Editing a nanobody against a tyrosine-type recombinase/integrase

The target is a tyrosine-type recombinase/integrase from the Terrabacteria group, possibly a single domain of it: VALTKKELNKFLTLSKKDARPILYTAWHTLAYTGLRRGELLGLEWSDIDFKNKTISVSKTLFTINGKLSTQSPKTKRSARTISLDDSTVQILKEWKLEQKKLFFKHGIKSKNIIITNTKGNYFDFAHFRDELRCFLGKHKLKQFSVHSLRHTHASLLFEAGIEPKTISDRLGHSNIQTTLDMY

The starting nanobody, numbered sequentially along its chain, is: QVQLVESGGSLVQPGGSLRLSCAASGRTFSDNNMGWFRQAPGKEREFVAAIHFLGVVTNYADSAKGRFTLSRDNTKNTVYLQMNSLKPDDTAVYYCAASVRPRLYESAEDYDYWGQGTQVTVSS

A model of the two together, with the target as the first chain:
Amino acid sequence: VALTKKELNKFLTLSKKDARPILYTAWHTLAYTGLRRGELLGLEWSDIDFKNKTISVSKTLFTINGKLSTQSPKTKRSARTISLDDSTVQILKEWKLEQKKLFFKHGIKSKNIIITNTKGNYFDFAHFRDELRCFLGKHKLKQFSVHSLRHTHASLLFEAGIEPKTISDRLGHSNIQTTLDMY
Amino acid sequence: QVQLVESGGSLVQPGGSLRLSCAASGRTFSDNNMGWFRQAPGKEREFVAAIHFLGVVTNYADSAKGRFTLSRDNTKNTVYLQMNSLKPDDTAVYYCAASVRPRLYESAEDYDYWGQGTQVTVSS
């Protein structure tokens, strides 16, 4: 289910005001990049080129036997570099500074992981899903899944008249029909 | 209910550069595609550039391609037009505009909100 631009902006405005900075950063980044949940949660600061405003999508977070780990995308077409808008770049820079403050405050050694839990480790998938569900309920917003933010990104680009192949490349679909089937 | 205020217009020499800004207030800026138009004396208002609210999709008039760069920063509710290699033909009042429509239209009638304009003059 895709959000309208008004629904998306209401959600992100409330999340900027009322969610923990890491959750706002994560949700905004999903909506403005179209990344898969595992790609986002596996991101490292070395994947961001702040000068050229890109994200290198080269790995995804997944769970094996209850442990989180990162692994290269299963297809070559899923590996990709995507451009970032100026707002997302600024949000990531602000989170990087806040993360450093939080790590210093709590005695946590600096880590390369962008989306971290309170102990500086990878954010758990179920916990990440539950944070969104609870936030939406608390603010009496339309229920949607983490994956809906990626759908919303693609839907808004389709509405803007962007070529399906361009959208497919950005989303990391190995087959353009996968992008078309989403719509 | 978006209010738009342009700034940065000035007198520059041919070959010079200028950065225009458009600050939005009122309703959420991030709901809108943003565009720049210009109007020279005695001519109709013409499209210069537009940027999608997601910030990664842009459209430029042929006269602007390669010389002008449009960007937006939703954290500051501001759109920027970086103009390089300015020519006397670029002399005009530059208007910022906002549209609720999904596509990046080039026609002024597709834009819902307008600023008051900022003067750019390119002369030796």

All structures and all changes in binding described here are computed predictions that no measurement has confirmed.

The first variant puts histidine in place of Gly55 in the nanobody's CDR2, with asparagine in place of Arg101 and leucine in place of Arg103 in CDR3. It ranks far worse than the starting design, which remains the template for further edits. Originally, Arg103 rests against the target's Ala160, while Gly55 and Arg101 only graze its Asp85 and Lys5. The variant has no reliable predicted pose, so its contacts cannot be read and no single edit can be blamed.

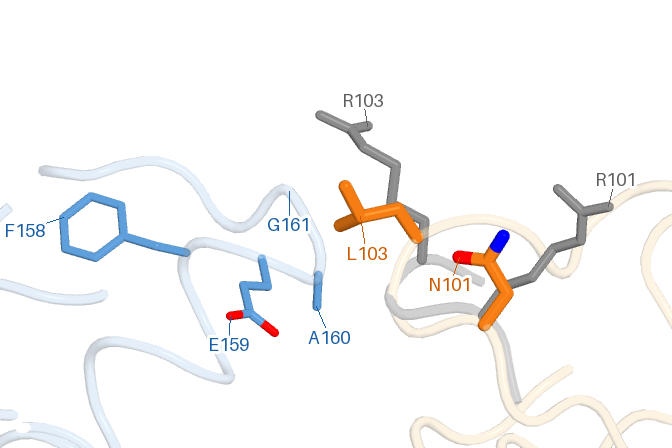
Leucine in place of Arg103 and asparagine in place of Arg101, overlaid on the earlier pose near target residues Phe158 to Gly161, with old side chains gray, new ones orange and the target blue. Here and below, any dashes link polar atoms that lie close in one sampled model; the text counts only contacts that most of the models share.

Next come valine in place of Phe53 and histidine in place of Leu54 in CDR2, plus histidine in place of Pro102 in CDR3. This also ranks far worse. In the template, Phe53 lies against the target's Lys5 and Leu156, Leu54 against its Tyr32, Leu156 and Leu157, and Pro102 against its Glu159. No convincing complex is predicted after the edits. Shrinking one hydrophobic side chain and making its neighbor polar plausibly spoils the fit to this greasy helical surface.

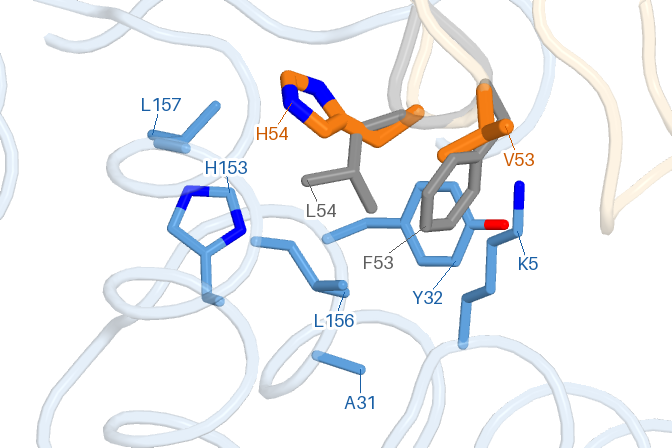
Histidine in place of Leu54 and valine in place of Phe53, overlaid on the earlier pose beside the target's Lys5, Tyr32, Leu156 and Leu157.

With tyrosine in place of His52, histidine in place of Gly55 and histidine in place of Val56, the nanobody again ranks far worse. The template's His52 touches the target's Ala160, and its Val56 sits on a target loop at Leu84 and Asp85. All three edits enlarge CDR2 side chains, so crowding is a possible cause, but the pose is too uncertain to show it.

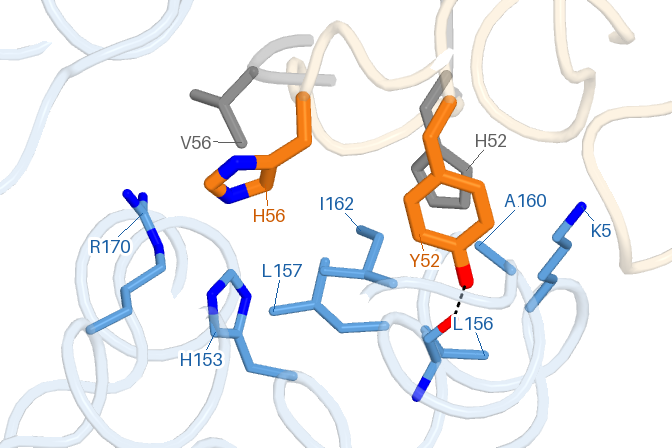
Histidine in place of Val56 and tyrosine in place of His52, with the target's Leu156, Leu157, Ala160 and Ile162.

Asparagine in place of Val56, on its own, ranks far worse. Valine's contact with the target's Leu84 and Asp85 gives way to a complex that cannot be placed with confidence. Asparagine is close to valine in size, but its amide needs hydrogen-bond partners when buried. Together with the histidine variant, this suggests that the site prefers a compact nonpolar side chain.

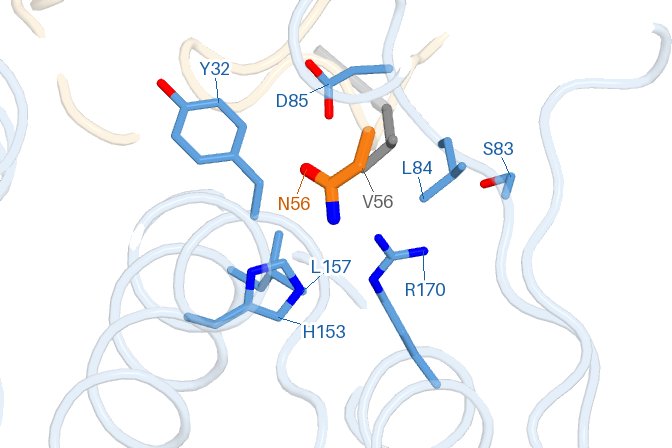
Asparagine in place of Val56, near the target's Tyr32, Leu84, Asp85 and Leu157.

Another variant combines leucine in place of Phe53, glycine in place of Pro102 and phenylalanine in place of Tyr111. It ranks far worse than the template and yields no dependable pose. Tyr111, in CDR3, has no lasting target contact to lose. The other edits remove the aromatic ring lying on the target's Lys5 and Leu156 and the rigid proline lying on its Glu159, making them likelier suspects.

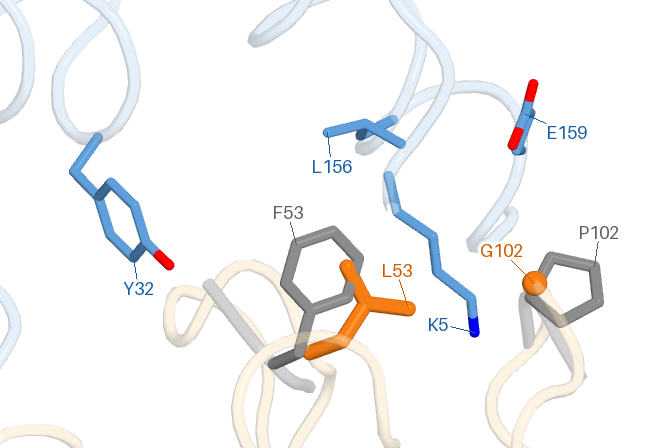
Leucine in place of Phe53 and glycine in place of Pro102, overlaid on the earlier pose with the target's Lys5, Tyr32, Leu156 and Glu159.

Tryptophan in place of Ser30 in CDR1, aspartate in place of Gly55 and aspartate in place of Pro102 together rank far worse. The template's Ser30 hydrogen-bonds to the target's Asn9 through both backbone and side chain, which bulky tryptophan may be unable to copy. The aspartates would bring negative charge near the target's Asp85 and Glu159. Repulsion is plausible, though the modelled complex is again unreliable.

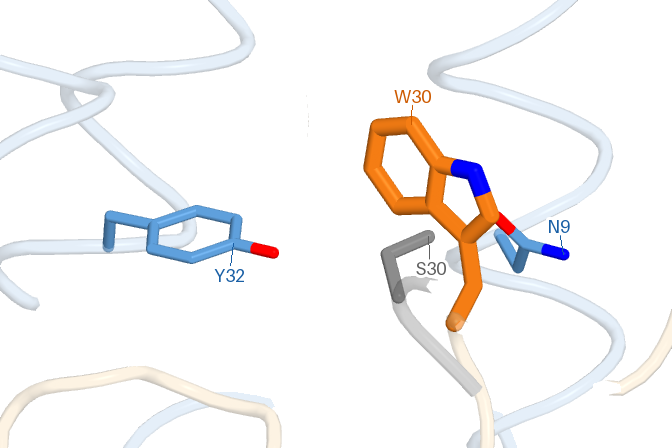
Tryptophan in place of Ser30, beside the target's Asn9 and Tyr32.

Methionine in place of Arg101 ranks worse. The arginine only brushes the target's Lys5, and the methionine makes no consistent contact. So small a difference hardly explains the result; arginine may instead help to shape CDR3.

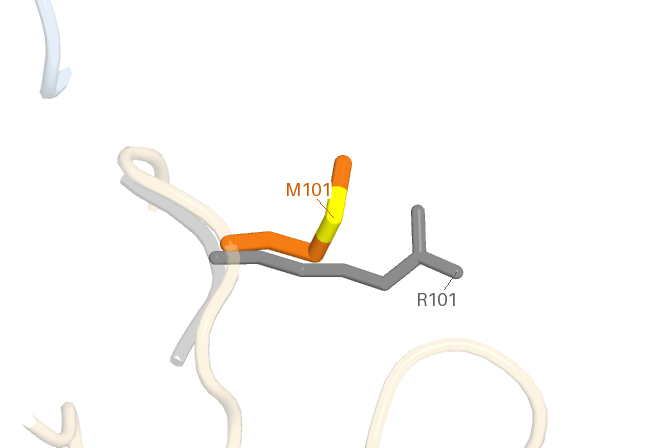
Methionine in place of Arg101, with no target residue close enough to draw.

Lysine in place of Val100, in CDR3, ranks better and becomes the template. Both residues hydrogen-bond to the target's Lys5 through their backbone, while the nanobody's His52 loses its contact with Ala160 in the variant. These contacts do not account for the gain. A backbone bond can, however, survive a very different side chain, and lysine may simply suit the loop's surroundings.

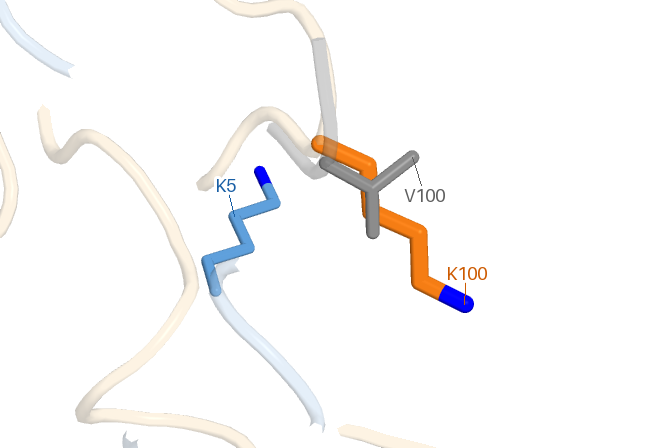
Lysine in place of Val100, beside the target's Lys5.

On that template, aspartate in place of Phe29 and valine in place of Asp31 in CDR1 are joined by threonine in place of Glu106 in CDR3. The variant ranks better, and all three edits carry forward. Phe29 has no stable target contact, whereas Asp29 forms a backbone hydrogen bond to the target's Lys5. Val31 keeps the backbone bond to Lys5 but gives up aspartate's packing against Lys5 and Asn9. Neither residue at position 106 engages the target steadily.

Elsewhere, the nanobody's His52 regains Ala160 and its Arg103 reaches Gly161. Its Lys100 loses the bond to Lys5, its framework Thr75 leaves Ile91, and its framework Arg72 comes near the like-charged Lys5. A reshaped CDR1 may hold Lys5 more favorably, but the credit cannot be divided among the edits.

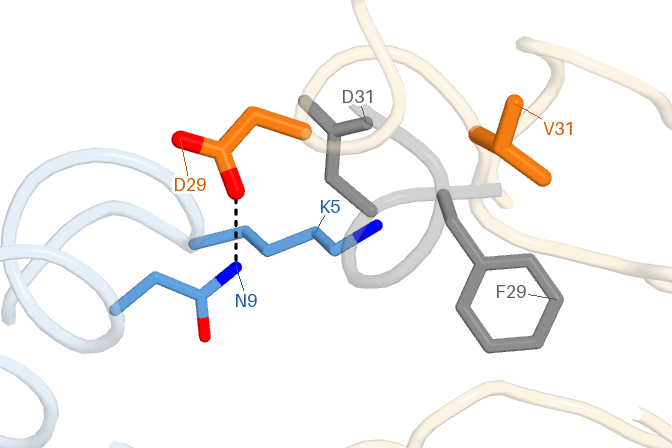
Valine in place of Asp31 and aspartate in place of Phe29 near the target's Lys5 and Asn9, with the old binder overlaid on the new pose.

Threonine in place of Val31 ranks worse. The backbone bond to the target's Lys5 persists, but CDR2 shifts: the nanobody's Val56 and Val57 leave the target's Leu84, Asp85 and Ile162, while His52 gains Leu156 and Leu157 and Val56 also meets Leu157. Threonine has nearly valine's shape, with a hydroxyl replacing a methyl, so even modest polarity here may alter how the nanobody sits.

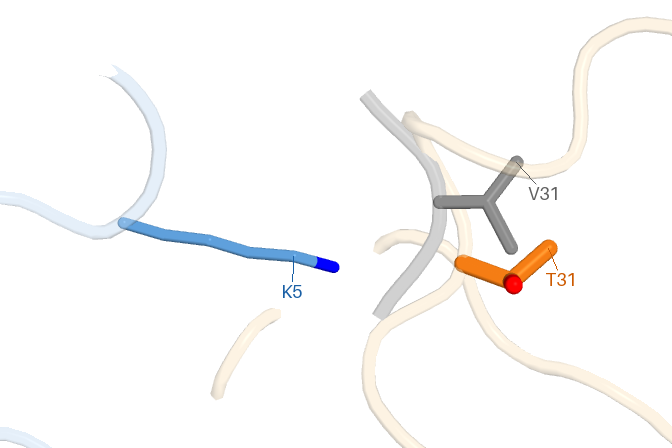
Threonine in place of Val31, beside the target's Lys5.

With valine in place of Arg103, the design ranks worse. Arginine lies across the target's Ala160 and Gly161, where a helix ends, but the short valine only skims Glu159 and Ala160. A new hydrogen bond from the nanobody's Ser71 to the target's Asp86 does not make up for this, nor does separating Arg72 from Lys5. Arginine's reach probably matters.

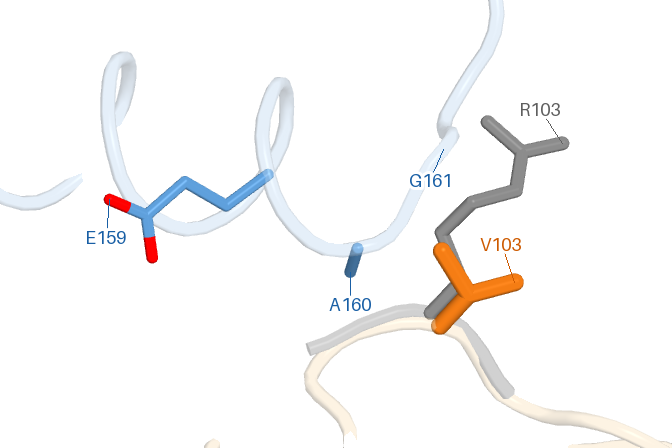
Valine in place of Arg103, with the target's Glu159, Ala160 and Gly161.

Serine in place of Arg103 likewise ranks worse. It hydrogen-bonds to the backbone of the target's Glu159, and Arg72 again moves away from Lys5, but the packing on Ala160 and Gly161 is gone. Since short polar and short nonpolar replacements both fall behind, arginine's length, and perhaps its charge near Glu159, seems to be what counts.

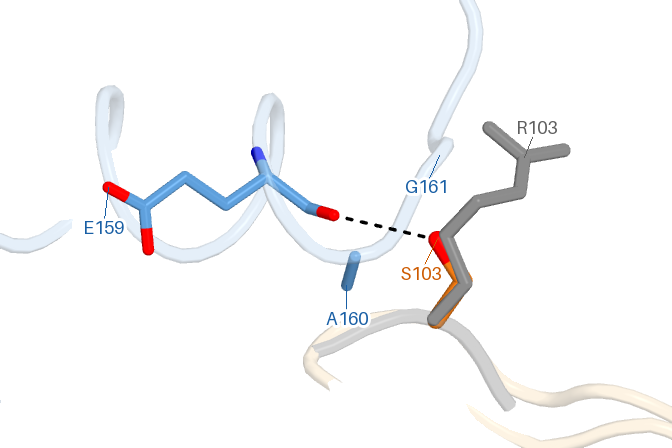
Serine in place of Arg103, with the target's Glu159, Ala160 and Gly161.

Glutamate in place of Val31 ranks worse than the template. It keeps the backbone bond to the target's Lys5 and adds packing against Lys5 and Lys6, seemingly good company for an acid. The nanobody's Asn74 also gains a hydrogen bond to Tyr32, and its Arg72 moves off Lys5. However, His52 loses Ala160 and Arg103 loses Gly161. As with threonine, a more polar residue here appears to disturb distant packing.

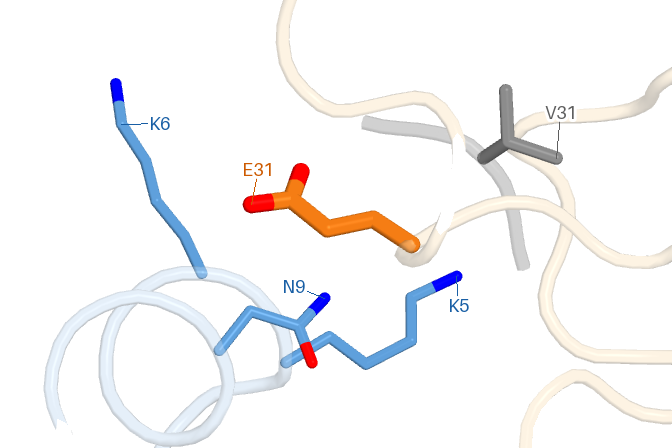
Glutamate in place of Val31 near the target's Lys5, Lys6 and Asn9, with the old binder overlaid on the new pose.

Arginine in place of Thr28 in CDR1, with glycine in place of Pro102 and phenylalanine in place of Leu104 in CDR3, ranks far worse. Proline's packing on the target's Glu159 dwindles to a glancing touch on Glu159 and Ala160. Positions 28 and 104 lose their faint contacts with Lys5 and Ala160, respectively. CDR2 slides toward Leu156 and Leu157 and away from Leu84, Asp85 and Ile162, as it does with Thr31. Flexible glycine may loosen CDR3, although its effect is not isolated.

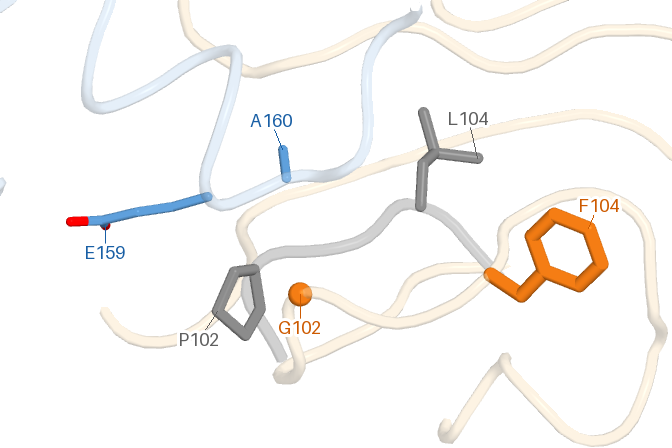
Glycine in place of Pro102 and phenylalanine in place of Leu104, near the target's Glu159 and Ala160.

Isoleucine in place of Leu104, glycine in place of Tyr105 and glutamate in place of Asp110, all in CDR3, rank better and are kept. Leu104's light touch on the target's Ala160 disappears, and none of the new residues holds a steady contact. The framework's Arg72, meanwhile, leaves Lys5 and forms a backbone hydrogen bond to the target's Asp86. The benefit is probably indirect, through loop shape or seating. Relief of charge repulsion is unlikely to be the whole story, since several poorer variants share it.

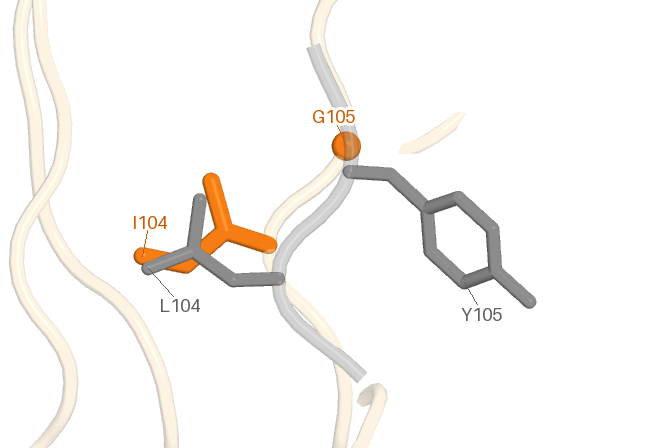
Isoleucine in place of Leu104 and glycine in place of Tyr105, with no target residue close enough to draw.

This variant is the best overall, with a confidently predicted interface, and it ranks far better than the start. It carries Asp29, Val31, Lys100, Ile104, Gly105, Thr106 and Glu110.

Its sequence is: QVQLVESGGSLVQPGGSLRLSCAASGRTDSVNNMGWFRQAPGKEREFVAAIHFLGVVTNYADSAKGRFTLSRDNTKNTVYLQMNSLKPDDTAVYYCAASKRPRIGTSAEEYDYWGQGTQVTVSS

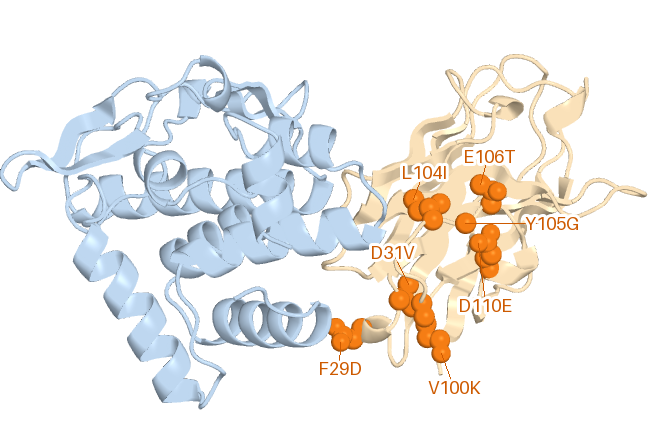
The whole final complex, with the target pale blue, the nanobody pale orange and the side chains that differ from the start as orange spheres.

Against this target, the predictions favor a largely hydrophobic CDR2. The nanobody's Phe53 and Leu54 cover the target's Leu156 and its surroundings, including Tyr32 and Leu157, while His52 meets Ala160, Val56 meets Leu84 and Asp85, and Val57 meets Ile162. The evidence for a compact nonpolar residue is clearest at position 56. CDR1 holds the target's Lys5 through the backbones of Asp29 and Val31 and the side chain of Asn32, with nonpolar valine preferred at position 31. In CDR3, the predictions favor rigid Pro102 against the target's Glu159, long Arg103 across Ala160 and Gly161, and arginine over methionine at position 101. Framework Arg72 and Asn74 add backbone bonds to the target's Asp86 and Ser87.

The predictions disfavor polar replacements at nanobody positions 31 and 56 and short side chains at 103. Replacing Phe53, Leu54, Gly55 or Pro102 also looks risky, though these change only alongside other edits. The modelled gains come from leaving that packing core intact and adjusting the loop residues around it.